Mutating a nanobody against bacterial ribosomal protein bS16

The target is the bacterial small ribosomal subunit protein bS16: MVKIRLKRMGAKKRPFYRVVVADSRSPRDGRFIEEIGTYDPLAEPAAIQINTERALHWLETGAQPSDTARSLLRKAGVMREFHERRAGRNSQ

The starting nanobody, numbered sequentially rather than by an antibody scheme: QVQLQESGGGLVQPGGSLRLSCAASGDISKIFLLGWYRQSPGKQRELVATIYNDGDTYHVYSVKGRFTISRENAKNAWYLQMNSLKPEDTGVYYCHAVTYDLDESWGQGTQVTVSS

A model of the two together, with the target as the first chain:
């Protein structure tokens, strides 16, 4: 199973997260398939950077976002676009 | 929603110590990151220290070795122990929480004044 989740940048560094696609059997801090974005929760305002097309690609292939990753993709508008694409395919 | 309440600020002489507390209420189980910020008059608010839900911490260089962020799970409280205080540490200290839903909460702040 392929998952979308947050990977913490380096121990003892300012909190900063990479948004990664990984196999569910991989360790949380281990190898990943692709980095599709970043999240800086301590910036003002919080900084969200998502490669929308790569995120949509992985969602379309069945990758499962963690709860936090889903919230991040939602704020970036990716989840709305994904659901609209699925709804358009079903209605056609 | 998470509500945050800071306490423990005050006036202290250089070299002194203070312990700030941040009490959280509401959806506190959703907090994955909590931090202390400070704001001096006329400056932007700046990060001081942060703690992950797994207990790992980060302190900015200017306070490393003097300040320690910690958590007391039994009381749903976070602390900032401030030792060897300097006049440049003067400011309003804010507690900040981020939840898994990416909601952010700020406390109202507590004043710390380091002066002779």
């Amino acid at each position: 199973m392929v998952k979308i989740r947050l990977k913490r940048m380096g121990a003892k560094k300012r909190p900063f997260y990479r948004v990664v696609v990984a196999d569910s059997r991989s360790p949380r801090d281990g190898r990943f398939i692709e980095e599709i974005g970043t999240y800086d929760p301590l910036a003002e305002p919080a900084a969200i950077q998502i490669n929308t097309e790569r995120a949509l690609h992985w969602l379309e292939t069945g990758a499962q976002p963690s709860d936090t990753a889903r919230s991040l993709l939602r704020k970036a508008g990716v989840m709305r676009e994904f659901h609209e694409r699925r709804a358009g395919r079903n209605s056609q | 929603q998470v509500q945050l309440q800071e306490s423990g600020g005050g006036l202290v002489q250089p070299g002194g110590s203070l312990r700030l507390s941040c009490a959280a209420s509401g959806d506190i189980s959703k907090i994955f990151l909590l931090g202390w910020y400070r704001q001096s008059p006329g400056k932007q608010r700046e990060l001081v220290a942060t703690i992950y839900n797994d207990g790992d911490t980060y302190h900015v260089y200017s306070v490393k070795g003097r300040f320690t962020i910690s958590r007391e799970n039994a009381k749903n409280a976070w602390y900032l122990q401030m030792n060897s205080l300097k006049p440049e540490d003067t400011g309003v200290y804010y507690c900040h929480a981020v939840t898994y839903d990416l909601d952010e909460s700020w406390g109202q702040g507590t004043q710390v004044t380091v002066s002779s």

Nothing here is measured in a lab; every structure and every effect on binding is a computed prediction.

The first variant combines L33E, Y52F and L102P in the nanobody, and is predicted to diminish binding sharply. No reliable pose emerges. In the starting design, L33 in CDR1 rests on the target's P15, P41 and L42, Y52 in CDR2 on its R8 and P15, and L102 in CDR3 on its Y39, S71, L72 and K75. A charge among nonpolar residues and a proline constraining CDR3 are both plausible culprits.

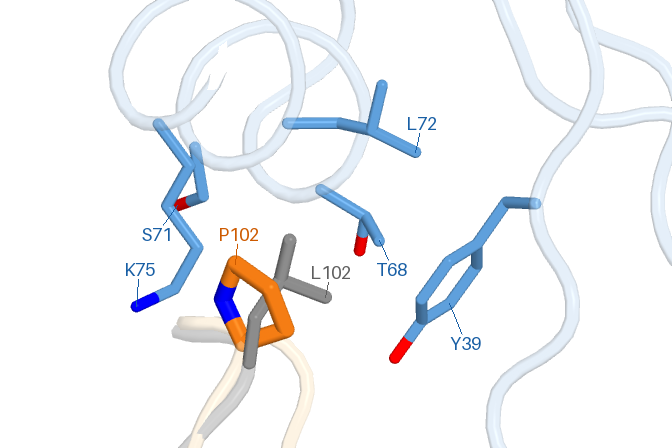
L102P laid onto the starting pose beside target Y39, T68, S71, L72 and K75, with the old side chain gray, the new one orange and target residues blue. The close-ups each come from a single predicted structure, whose polar contacts are dashed; the text follows the consensus of the predictions, so the two can differ.

With L33I and L102I, predicted binding is essentially unchanged. I33 keeps target P41 but trades P15 and L42 for Y17. I102 adds target T68 to leucine's contacts, and the nanobody's Y100 gains a backbone hydrogen bond to T68. Both sites seem to tolerate a similarly sized hydrophobe, and the starting design stays.

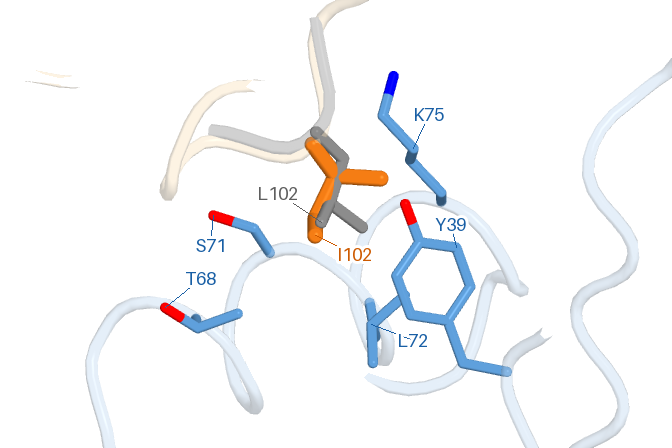
L102I with target Y39, T68, S71, L72 and K75.

Combining D54Y, Y58R and Y100L is expected to reduce affinity greatly, and leaves the pose uncertain. D54 in CDR2 loses the charge that pairs with target R8, while Y58, which lies along target K13, R14 and P15, becomes a cation beside basic residues. Either could matter more than changing Y100, which only grazes target T68 and S71.

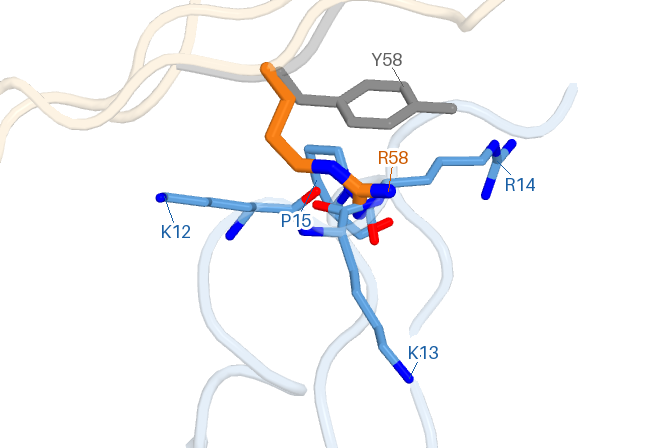
Y58R laid onto the starting pose near target K12, K13, R14 and P15.

Predicted binding falls steeply with D56N, Y100G and L102S, and the complex cannot be modelled with confidence. Asparagine cannot keep the salt bridge from D56 in CDR2 to target R8. Serine probably leaves much of L102's site empty, and glycine may loosen CDR3.

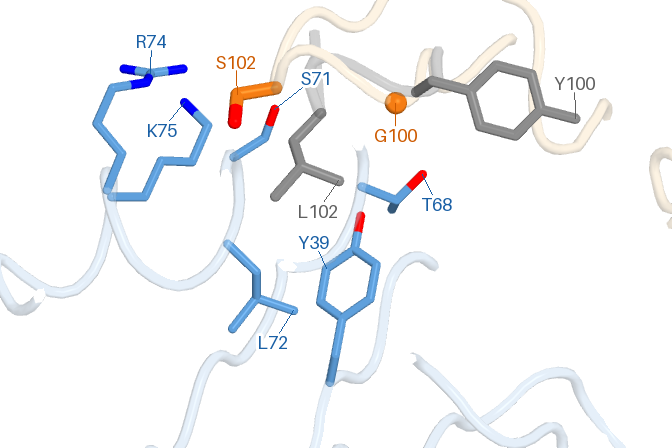
L102S and Y100G laid onto the starting pose near target Y39, T68, S71, L72 and K75.

D56E, V98A and Y100E together are predicted to diminish binding severely, with no dependable pose. The old contacts explain little here. E56 keeps the charge that suits target R8, although with longer reach, and the CDR3 residues V98 and Y100 only skim the target, V98 at Y39 and P41.

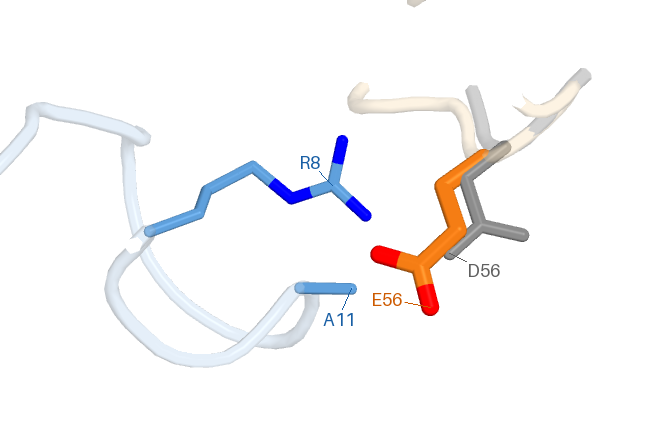
D56E with target R8 and A11.

For L33Q with D101L, expected affinity is greatly reduced and the docking is unresolved. D101 in CDR3 only brushes target S71 and K75, so I would suspect the polar glutamine facing target P15, P41 and L42, though the mutations cannot be separated.

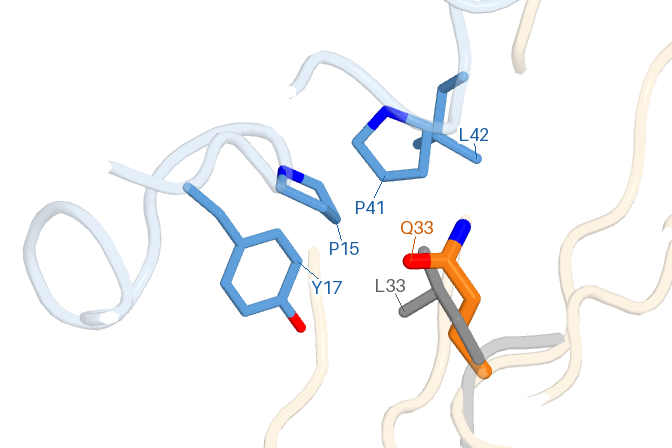
L33Q laid onto the starting pose by target P15, Y17, P41 and L42.

The combination F32M, L102I and E104H is predicted to boost binding. M32 in CDR1 keeps phenylalanine's contact with target Y17, and I102 keeps leucine's partners. In CDR3, E104 hardly reaches target P41 and A46, whereas H104 sits against P41 and hydrogen bonds to Y39. The nanobody's V98 also settles onto target P41, its Y100 backbone bonds to T68, and its D103 forms a salt bridge with K75. The gain may reflect a better seated CDR3 overall. This becomes the best design so far.

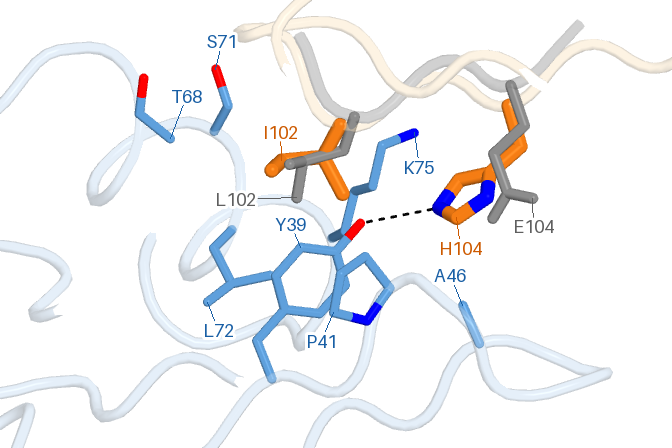
L102I and E104H with target Y39, P41, A46, T68, S71, L72 and K75.

Adding Y52E and Y100F is expected to enhance affinity. E52 retains tyrosine's packing on target R8 and P15, and adds a salt bridge to R8 and a hydrogen bond to Y17, while the nanobody's D54 gives up its own bridge to R8. Its D56 gains a hydrogen bond to the target's K12 backbone, and I102 reaches target T68. F100 keeps the backbone bond to T68, so the acid meeting a basic patch is the likelier contributor. Both mutations are carried forward.

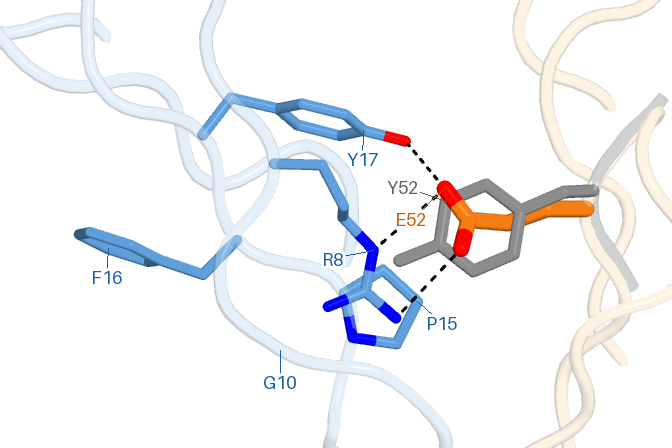
Y52E with target R8, P15 and Y17.

Next come M32N, T50Y and D56F, which are predicted to diminish binding drastically. No convincing pose remains. Phenylalanine cannot replace D56's salt bridge to target R8, tyrosine may crowd the spot where T50 in CDR2 meets target P15 and L42, and asparagine offers target Y17 less nonpolar surface than methionine.

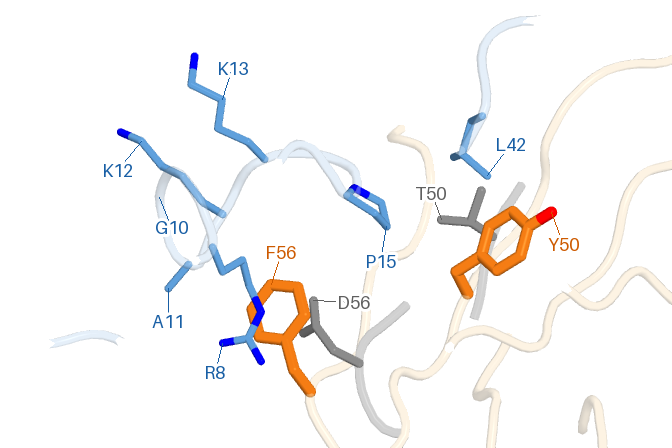
D56F and T50Y with target R8, A11, K12, P15 and L42.

Under Y58L and F100Q, predicted binding is much reduced. Y58 spans target K13, R14 and P15, but leucine reaches only R14, while Q100 preserves the backbone bond to target T68. The nanobody also loses M32's contact with target Y17, T50's with P15, and framework Y37's hydrogen bond to the L42 backbone. The broad ring at 58 may help hold the whole pose.

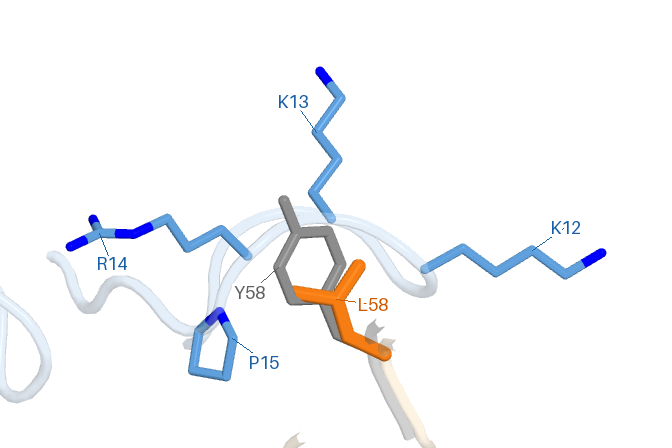
Y58L with target K12, K13, R14 and P15.

F100D with H104E leaves expected affinity about the same, and neither is kept. D100 still bonds to target T68, as a backbone contact allows. E104 drops histidine's contacts with target Y39 and P41 and merely grazes A46, and M32 leaves target Y17. Those contacts seem dispensable here, which cautions against crediting H104 alone for the earlier gain.

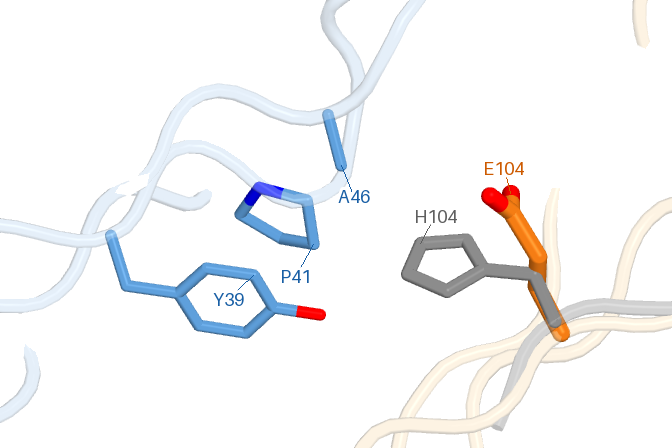
H104E with target Y39, P41 and A46.

The pair V98I and D101N is predicted to diminish binding. Locally little changes: I98 still lies on target P41, and N101 stays at the fringe of target S71 and K75. Elsewhere, the nanobody's Y37 loses its bond to target L42, E52 slips off P15, and I102 off S71. Extra bulk or lost charge could shift the pose, but the contacts do not say which.

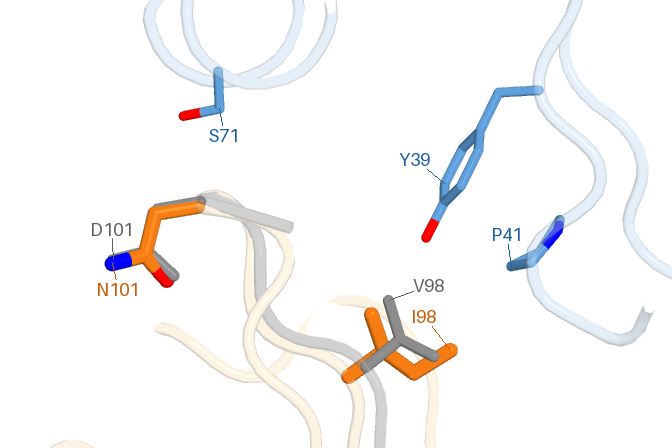
V98I and D101N with target Y39, P41 and S71.

With I28V and L33I, predicted binding is improved. Position 28 in CDR1 makes no lasting target contact with either residue. I33 keeps target P15 and P41 and exchanges L42 for Y17, while the nanobody's Y58 loses target P15. L33I was part of a neutral variant earlier, so the benefit may depend on the surrounding mutations or on an indirect effect of V28. This is now the best design so far.

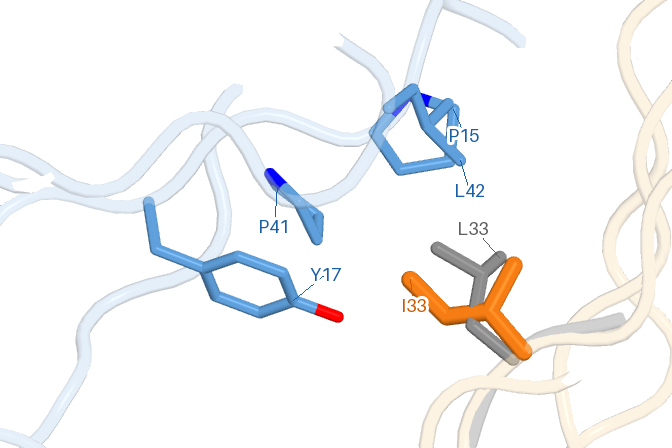
L33I with target P15, Y17, P41 and L42.

Introducing E52F and I102L is expected to reduce affinity. F52 contacts target R8, P15 and Y17, but without glutamate's salt bridge or hydrogen bond, and L102 no longer reaches target T68. The nanobody's D54 regains target R8 and Y58 regains P15, but I33 loses P15, D56 its bond to K12, and D103 its bridge to K75. Packing apparently does not make up for the lost polar contacts.

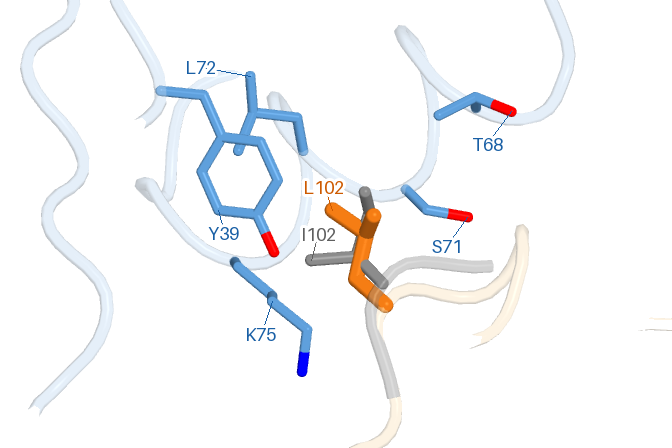
I102L with target Y39, T68, S71, L72 and K75.

A variant carrying I33S, Y58L and F100Q is predicted to diminish binding heavily, and has no trustworthy pose. It repeats a pair that already fared badly, removing the ring beside target K13 and R14. Serine probably covers target P15, Y17 and P41 poorly too, but its own cost is unknown.

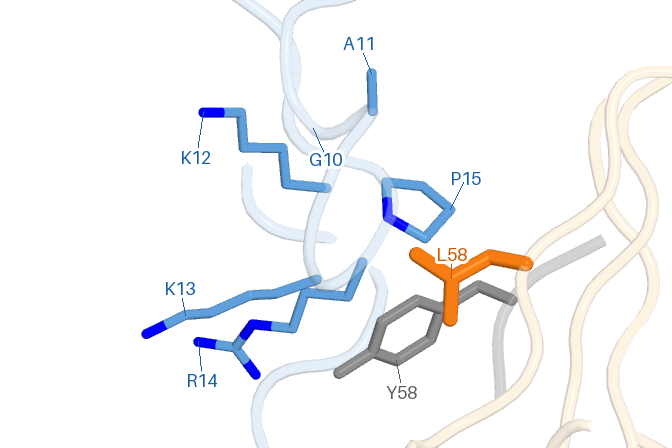
Y58L with target K12, K13, R14 and P15.

With T50F, E52L and H104I, predicted binding is greatly reduced. F50 keeps target P15 and L42 and adds R14, but L52 hardly meets target R8, P15 or Y17, giving up the salt bridge and hydrogen bond. I104 leaves target P41 and only brushes A46. The nanobody's I33 also loses target Y17, and D56 its bond to K12. Lost charge and added bulk in CDR2 plausibly both contribute.

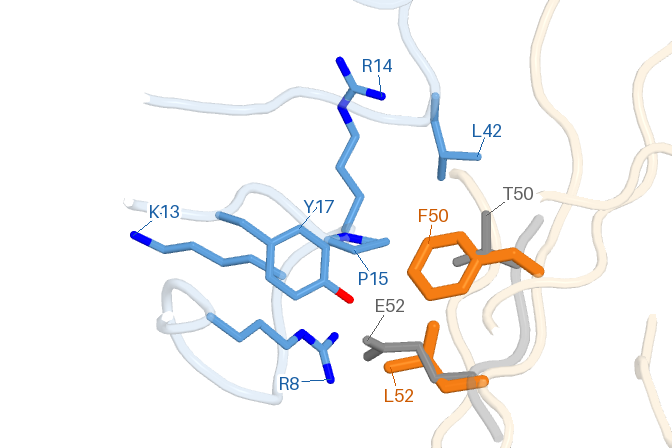
T50F and E52L with target R8, R14, P15, Y17 and L42.

The best design overall carries I28V, F32M, L33I, Y52E, Y100F, L102I and E104H. Its modelled interface is confident and its predicted binding is greatly improved over the start: QVQLQESGGGLVQPGGSLRLSCAASGDVSKIMILGWYRQSPGKQRELVATIENDGDTYHVYSVKGRFTISRENAKNAWYLQMNSLKPEDTGVYYCHAVTFDIDHSWGQGTQVTVSS

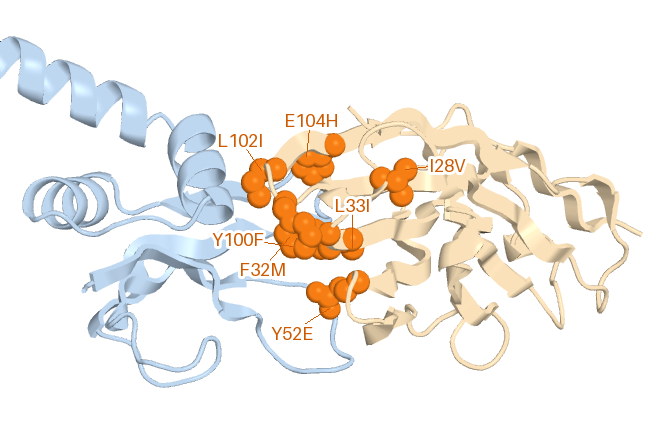
The whole final complex, with the target pale blue, the nanobody pale orange and the side chains that differ from the start as orange spheres.

Since every variant changes several residues, these preferences are inferences. The predictions favor acids at nanobody positions 52 and 56 around target R8, with tyrosine at 58 along target K13 and R14. They favor a medium aliphatic residue at 33 against target P15, Y17 and P41, and another at 102 against target Y39, T68, S71, L72 and K75; isoleucine serves at both. The nanobody's compact T50 and V98, its D103 paired with target K75, and its framework Y37, R45 and W106 around target L42 and E44 complete the core. Position 100 binds through its backbone and accepts tyrosine, phenylalanine or aspartate in some contexts, while histidine at 104 appears optional.

The predictions argue against polar residues at 33, serine or proline at 102, aromatic bulk at 50, a hydrophobe in place of E52, and replacing D56 or Y58.